A histidine in a loop of the target, a DUF960 domain-containing protein from Clostridium, is the landmark of this site: four consecutive residues of the starting nanobody's CDR2 meet it. Beside it lie a strand and a helix that mix acidic and hydrophobic side chains.

Target sequence: MVSRQVNEIVPVEIQILMWNMIDELKLKIELDYLQIFRLKKKEDKVIIEHEQEVPPYKEQYELHEDNISIEHDIKIYVIDSIDYSTMILSSEY

Starting nanobody: QLQLVESGGGLVQAGGSMRLSCAASRNVDIYWQGWHRQAPGKQRELVAKIGRLISKYADSVKGRFTISRDNTKNTVYLQMNSLKVEDTAVYYCAAELSGGLIDYWGQGTQVTVSS

Computed backbone of the complex, before any changes:
Amino acid sequence: MVSRQVNEIVPVEIQILMWNMIDELKLKIELDYLQIFRLKKKEDKVIIEHEQEVPPYKEQYELHEDNISIEHDIKIYVIDSIDYSTMILSSEY
Amino acid sequence: QLQLVESGGGLVQAGGSMRLSCAASRNVDIYWQGWHRQAPGKQRELVAKIGRLISKYADSVKGRFTISRDNTKNTVYLQMNSLKVEDTAVYYCAAELSGGLIDYWGQGTQVTVSS
Repeated sequence: MVSRQVNEIVPVEIQILMWNMIDELKLKIELDYLQIFRLKKKEDKVIIEHEQEVPPYKEQYELHEDNISIEHDIKIYVIDSIDYSTMILSSEY
Repeated sequence: QLQLVESGGGLVQAGGSMRLSCAASRNVDIYWQGWHRQAPGKQRELVAKIGRLISKYADSVKGRFTISRDNTKNTVYLQMNSLKVEDTAVYYCAAELSGGLIDYWGQGTQVTVSS
């Protein structure tokens, strides 16, 4: 599930990417219930940071698609429930 | 099934530039493709990899190296600028499906940076 605020400010391509990054991490290590994403605008690039606390994981990636951008830095939480996961802004937590 | 062939290695002076290429024997759109390197006496380490939308770089090469892909040629490039003696290594092309394991390796190409 994705909040209305995430849908309004995060490009859909980046939303799909964040779900895929979680799925790829699940294949390597045990997922924490809280996944943290930081979308950062640096110079002309979008930087995507993906983090969880336990077990520790933190990685940073560059978006190489020029037609996908963000206006401001955005912090996003993906919170796991038993039956589904919810993507929200950190300000909505 | 998939063959990866590196080219472009050699000798270069510190501060110089070099471009490595990795040609794949077939379409590789669904793979992460990348470069790893192994210096003498050290473990092989990721240098850079490129996926569908995002790329990842080792901290030691950020701002100096750029990975790119030309899917019409099934070829991945590593542009290496501002080379340092510490960049001396054998550079291996690699391809990885989702899941974090490297599925295919190239044979490697020597890069030597002299001071």

All structures and binding outcomes here are computed estimates, and none has been measured. Numbering is sequential along each chain and follows no antibody scheme. Each candidate is made from the best design so far, called the reference, and compared with it.

## Candidate 1: L53V and G99S

Binder L53 in CDR2 rests against target L17 and E65 and pairs backbones with that histidine, H64. Binder G99 in CDR3 grazes target L27 and K28. Could L53V with G99S weaken the interaction?

Prediction: Yes, probably by a lot. No reliable bound structure emerges, and the effects of the two replacements cannot be separated.

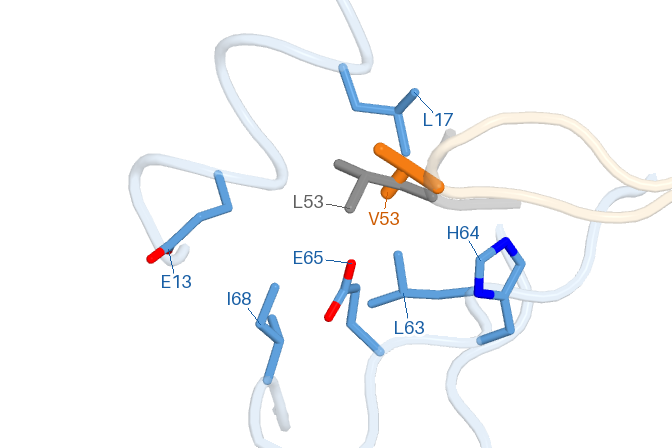
L53V, with the old side chain gray, the new one orange, and target residues including L17, H64 and E65 blue. Dashes in these pictures mark polar contacts in a single prediction; the text counts only contacts that most of the models share.

## Candidate 2: I54L

Binder I54 in CDR2 nestles between helix and strand, against target L17, M21, Y61, E62 and L63. Would I54L make binding worse or better?

Prediction: Neither, and the reference stays. Leucine loses the E62 contact but keeps the four hydrophobic partners, which probably explains the tolerance.

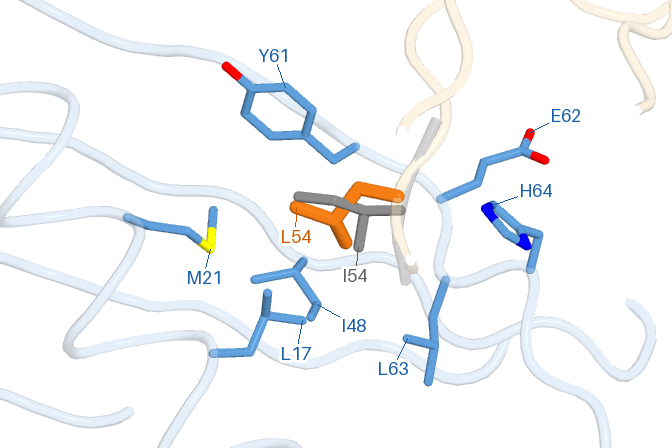
I54L among target L17, M21, Y61 and L63.

## Candidate 3: L53F

Consider L53F, which puts an aromatic ring where the binder's leucine meets target L17 and E65. Does it raise, lower or preserve binding?

Prediction: It lowers it sharply. The nanobody cannot be placed with confidence, perhaps because the rigid ring fits this spot poorly.

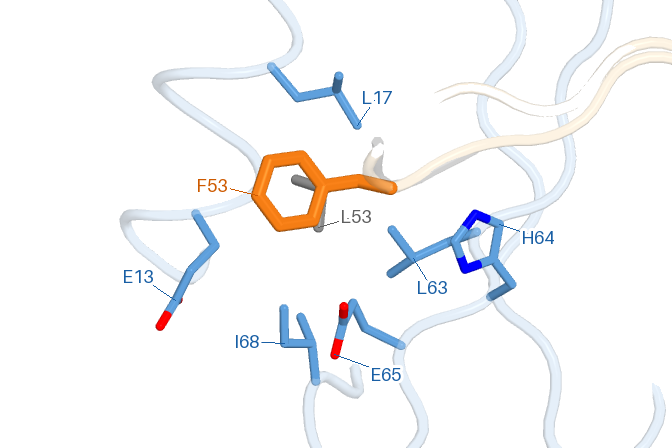
L53F near target L17, H64 and E65.

## Candidate 4: I54N

I54N swaps the binder's isoleucine, which touches target L17, M21 and Y61 through L63, for an amide. Is it worth synthesizing for tighter binding?

Prediction: No, it probably binds far worse. No convincing complex forms. Burying a polar group among hydrophobic neighbors likely costs hydrogen bonds to water without replacing them.

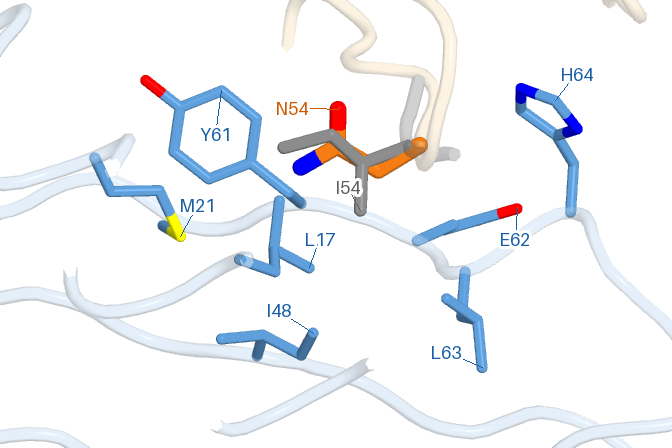
I54N laid onto the reference's pose, among target L17, M21, Y61 and L63.

## Candidate 5: K56R

Binder K56 in CDR2 forms a salt bridge with target E59 and lies against Y61. Where does K56R stand relative to the reference?

Prediction: Behind it. Arginine keeps both interactions but brings its positive charge near target K28. Contacts also disappear between binder W32 and target Y61, binder R52 and target H64, and binder I54 and target M21. Repulsion or extra bulk may unsettle the interface.

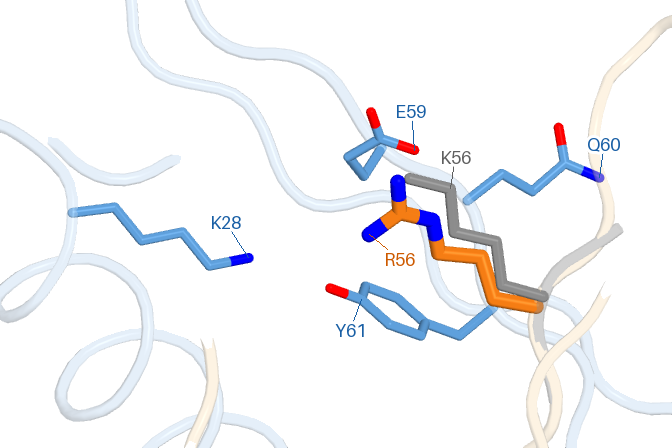
K56R with target K28, E59 and Y61.

## Candidate 6: K56V

If you tried K56V, trading the lysine that reaches target E59 and Y61 for a short, neutral side chain, what would you anticipate?

Prediction: A steep decline in binding, with no dependable docking. Valine cannot form the salt bridge, a plausible cause.

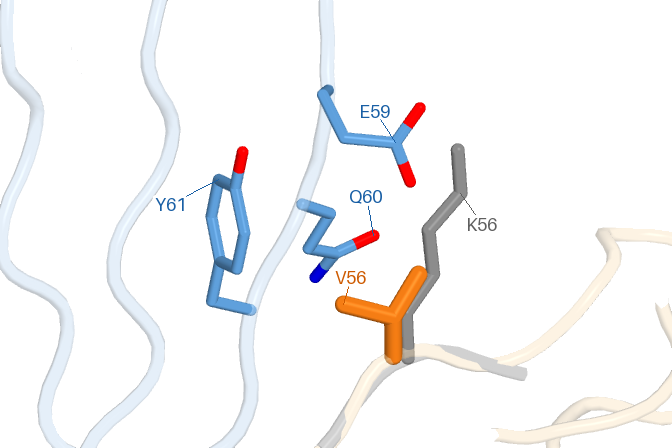
K56V beside target E59, Q60 and Y61.

## Candidate 7: K56I

Isoleucine offers more hydrophobic surface than valine where binder K56 meets target E59 and Y61. Could K56I weaken the interaction?

Prediction: Yes, likely severely. The binding geometry is again uncertain, suggesting that hydrophobic bulk cannot substitute for lysine's reach and charge.

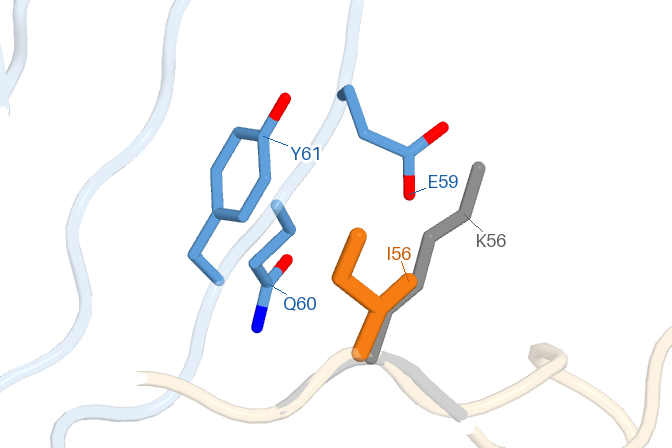
K56I beside target E59, Q60 and Y61.

## Candidate 8: S55R and S98P

Binder S55 in CDR2 pairs backbones with target E62, while binder S98 in CDR3 only brushes target E24 and L27. Hypothetically, would S55R with S98P make binding worse or better?

Prediction: Better, and this becomes the reference. R55 keeps the backbone bond, lies along target E62 and H64, and adds a salt bridge to E62. P98 settles against target E24 and may stiffen CDR3. Either replacement, or both, could supply the gain.

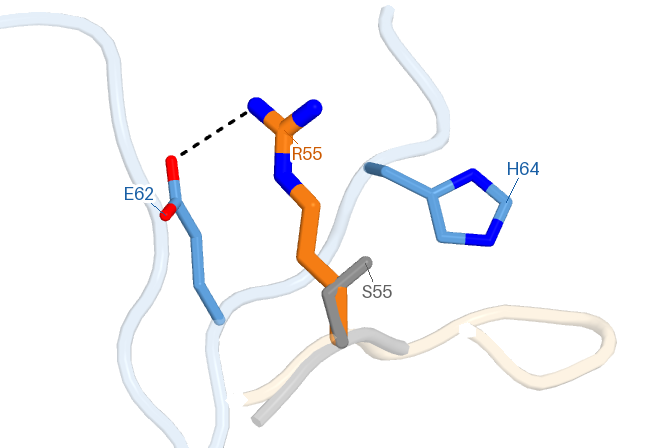
S55R with target E62 and H64.

## Candidate 9: L53F

Consider L53F in this new background, where the leucine touches target L17 and bonds to the H64 backbone. Is binding raised, lowered or preserved?

Prediction: Lowered. Phenylalanine keeps both interactions and also touches target E65, so the contacts do not explain the decline.

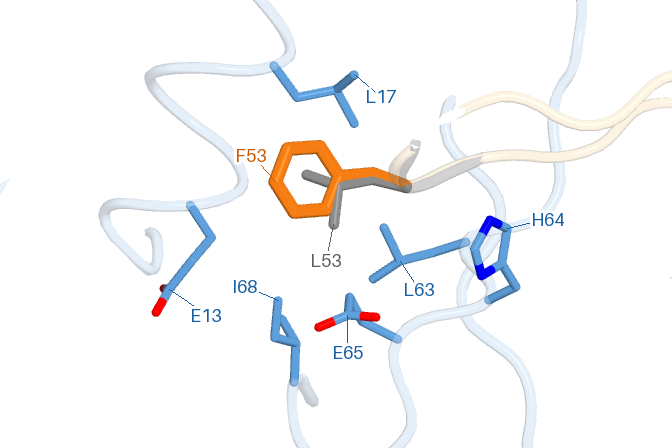
L53F near target E13, L17, H64 and E65.

## Candidate 10: R55Y

Binder R55 lies against target H64 and pairs its charge with E62. If tighter binding is the goal, is R55Y worth making?

Prediction: No, expect much weaker binding. No trustworthy arrangement is found. Lost charge is probably only part of the reason, since serine allowed docking here; the bulky ring may also fit badly.

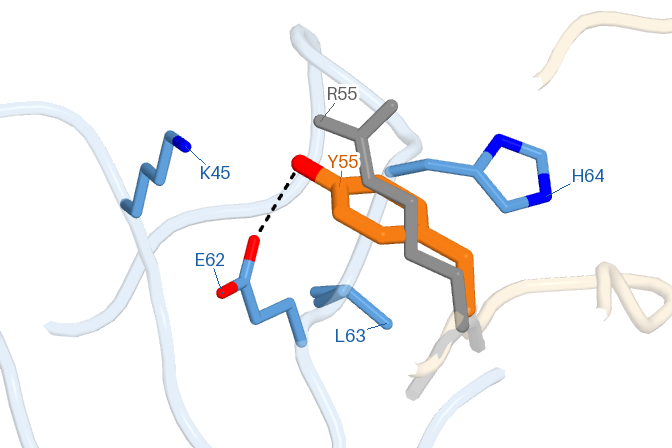
R55Y with target K45, E62 and H64.

## Candidate 11: R55T

R55T puts a small polar residue in place of the arginine spanning target E62 and H64. How does its binding compare with the reference?

Prediction: It falls behind. Threonine retains the backbone bond to E62 and the H64 contact, and binder Y57 now touches target E62. The salt bridge is gone, however, suggesting that it contributes to arginine's advantage.

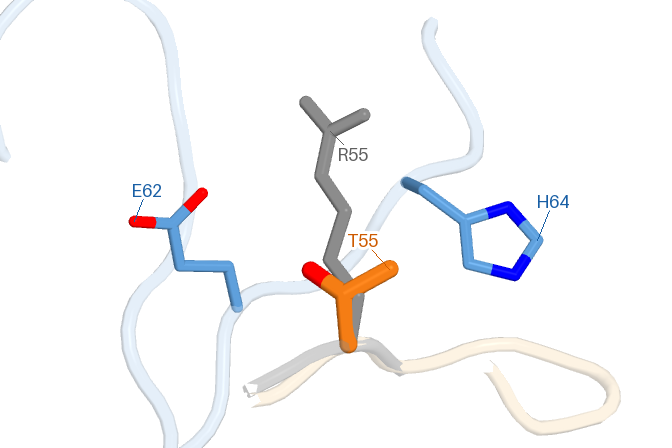
R55T with target E62 and H64.

## Candidate 12: G51N

Binder G51 in CDR2 hydrogen-bonds to target H64 through its backbone. What would you expect for binding from G51N?

Prediction: An improvement, and N51 is carried forward. It makes the same backbone bond and no new target contact. Elsewhere, binder Y31 in CDR1 gains packing and a hydrogen bond with target E24, so the benefit may be indirect, through a shift in the loops.

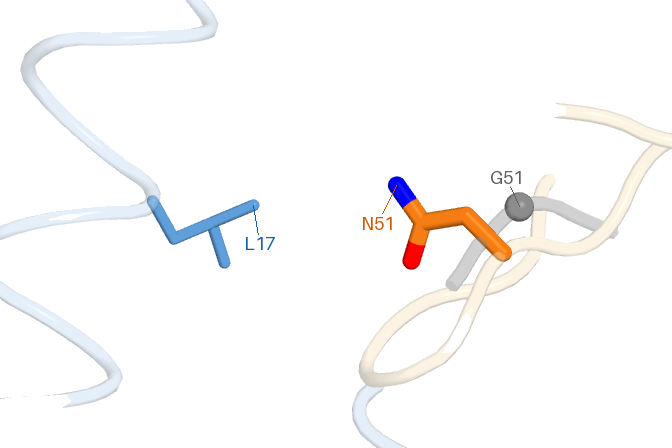
G51N with target L17.

## Candidate 13: L53F

With N51 present, binder L53 touches target E13, L17 and E65 and still pairs backbones with H64. Could L53F weaken binding here?

Prediction: Yes, it likely does. Phenylalanine keeps L17 and the backbone bond but loses E13 and E65, and binder Y31 stops resting against target E24. Across three backgrounds, leucine's shape appears to suit this spot better.

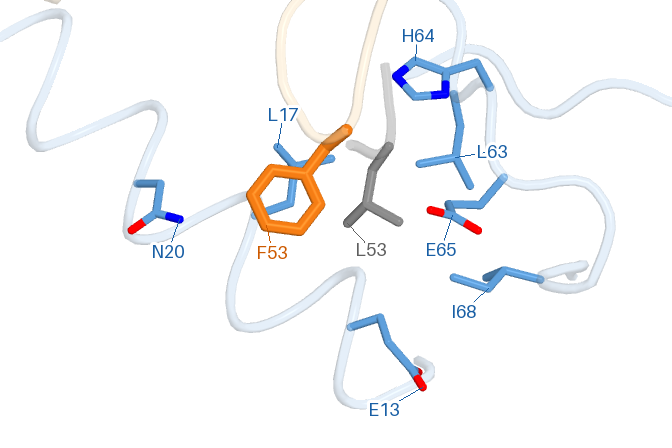
L53F near target E13, L17, N20 and E65.

## Candidate 14: I54L and L97I

Binder I54 now contacts target L17, Y61, E62 and L63, while binder L97 in CDR3 has no lasting target contact. Would I54L with L97I bind better or worse?

Prediction: Worse. L54 exchanges target E62 for M21, and binder Y31 loses its hydrogen bond to target E24. I54L alone was neutral earlier, which could implicate L97I, but the background has changed too.

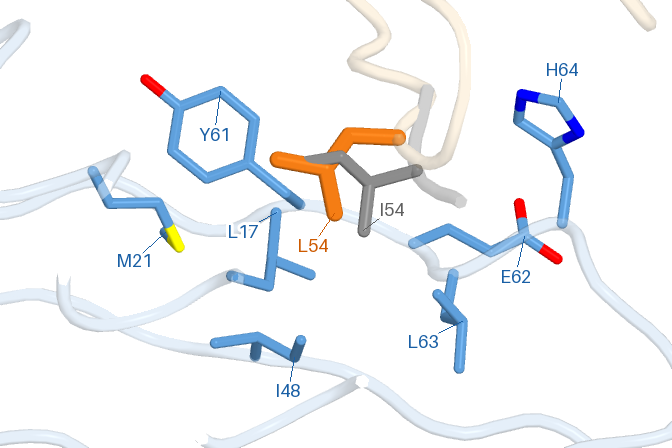
I54L among target L17, M21, Y61 and E62.

## Candidate 15: Y31W

Consider Y31W, which enlarges the binder's CDR1 ring that leans on and hydrogen-bonds to target E24. Does it raise, lower or preserve binding?

Prediction: It raises it, giving a new reference. Tryptophan spreads across target L17, N20, M21 and E24. Binder I54 regains target M21, and binder K56 bonds to the backbone of target Q60. Binder K49 no longer sits close to the like-charged target K28, though binder E96 approaches target E24. Broader coverage of the helix plausibly outweighs the hydrogen bonds to E24 lost from binder positions 31 and 32.

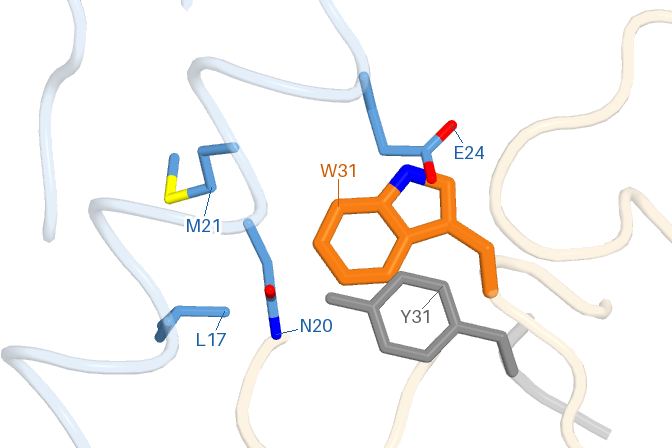
Y31W with target L17, N20, M21 and E24.

## Candidate 16: W31Y and G99F

Binder W31 covers those four helix residues, and the backbone of binder G99 now bonds to target E24. Is W31Y with G99F worth synthesizing for tighter binding?

Prediction: No, it probably binds worse. Y31 reaches only target E24, while F99 loses the backbone bond and merely skims target L27. The added contacts of binder I54 and K56 also vanish. Reverting the tryptophan probably contributes, but the share of G99F is unknown.

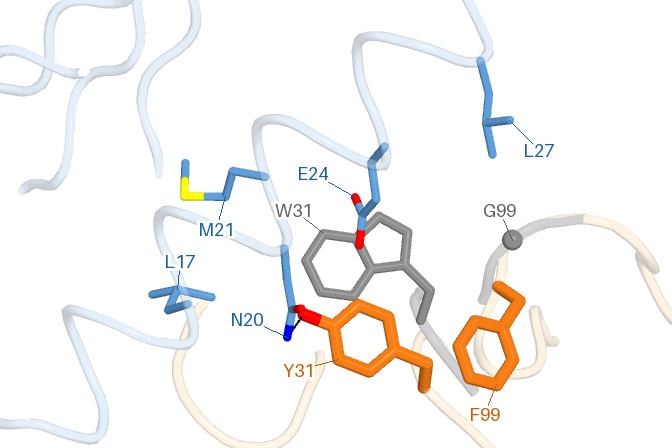
W31Y and G99F with target L17, M21, E24 and L27.

## What does this target want from a binder?

The best design is candidate 15, which carries Y31W, G51N, S55R and S98P. It is predicted to bind far better than the start, with a confidently modelled interface.

Final nanobody: QLQLVESGGGLVQAGGSMRLSCAASRNVDIWWQGWHRQAPGKQRELVAKINRLIRKYADSVKGRFTISRDNTKNTVYLQMNSLKVEDTAVYYCAAELPGGLIDYWGQGTQVTVSS

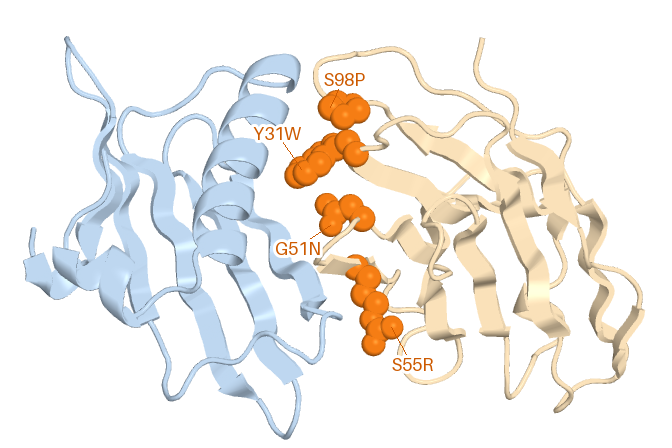
The final complex, with the target pale blue, the binder pale orange and side chains that differ from the start as orange spheres.

The predictions favor a CDR2 whose backbone bonds to target E62 and H64. Its side chains do best with leucine at 53 and isoleucine at 54 against the hydrophobic patch around target L17, then arginine at 55 and lysine at 56 to pair with target E62 and E59. Asparagine is preferred to glycine at 51, possibly for an indirect reason.

Along the target helix, they favor tryptophan at binder position 31. In the binder's CDR3, E96 pairs with target K28, G99 bonds to target E24 and L101 touches target L27. Binder P98 is retained, though its own value is untested.

They disfavor phenylalanine at binder position 53, a polar amide at 54, tyrosine or threonine at 55, and branched hydrophobic residues at 56, where even arginine is predicted to bind less well than lysine.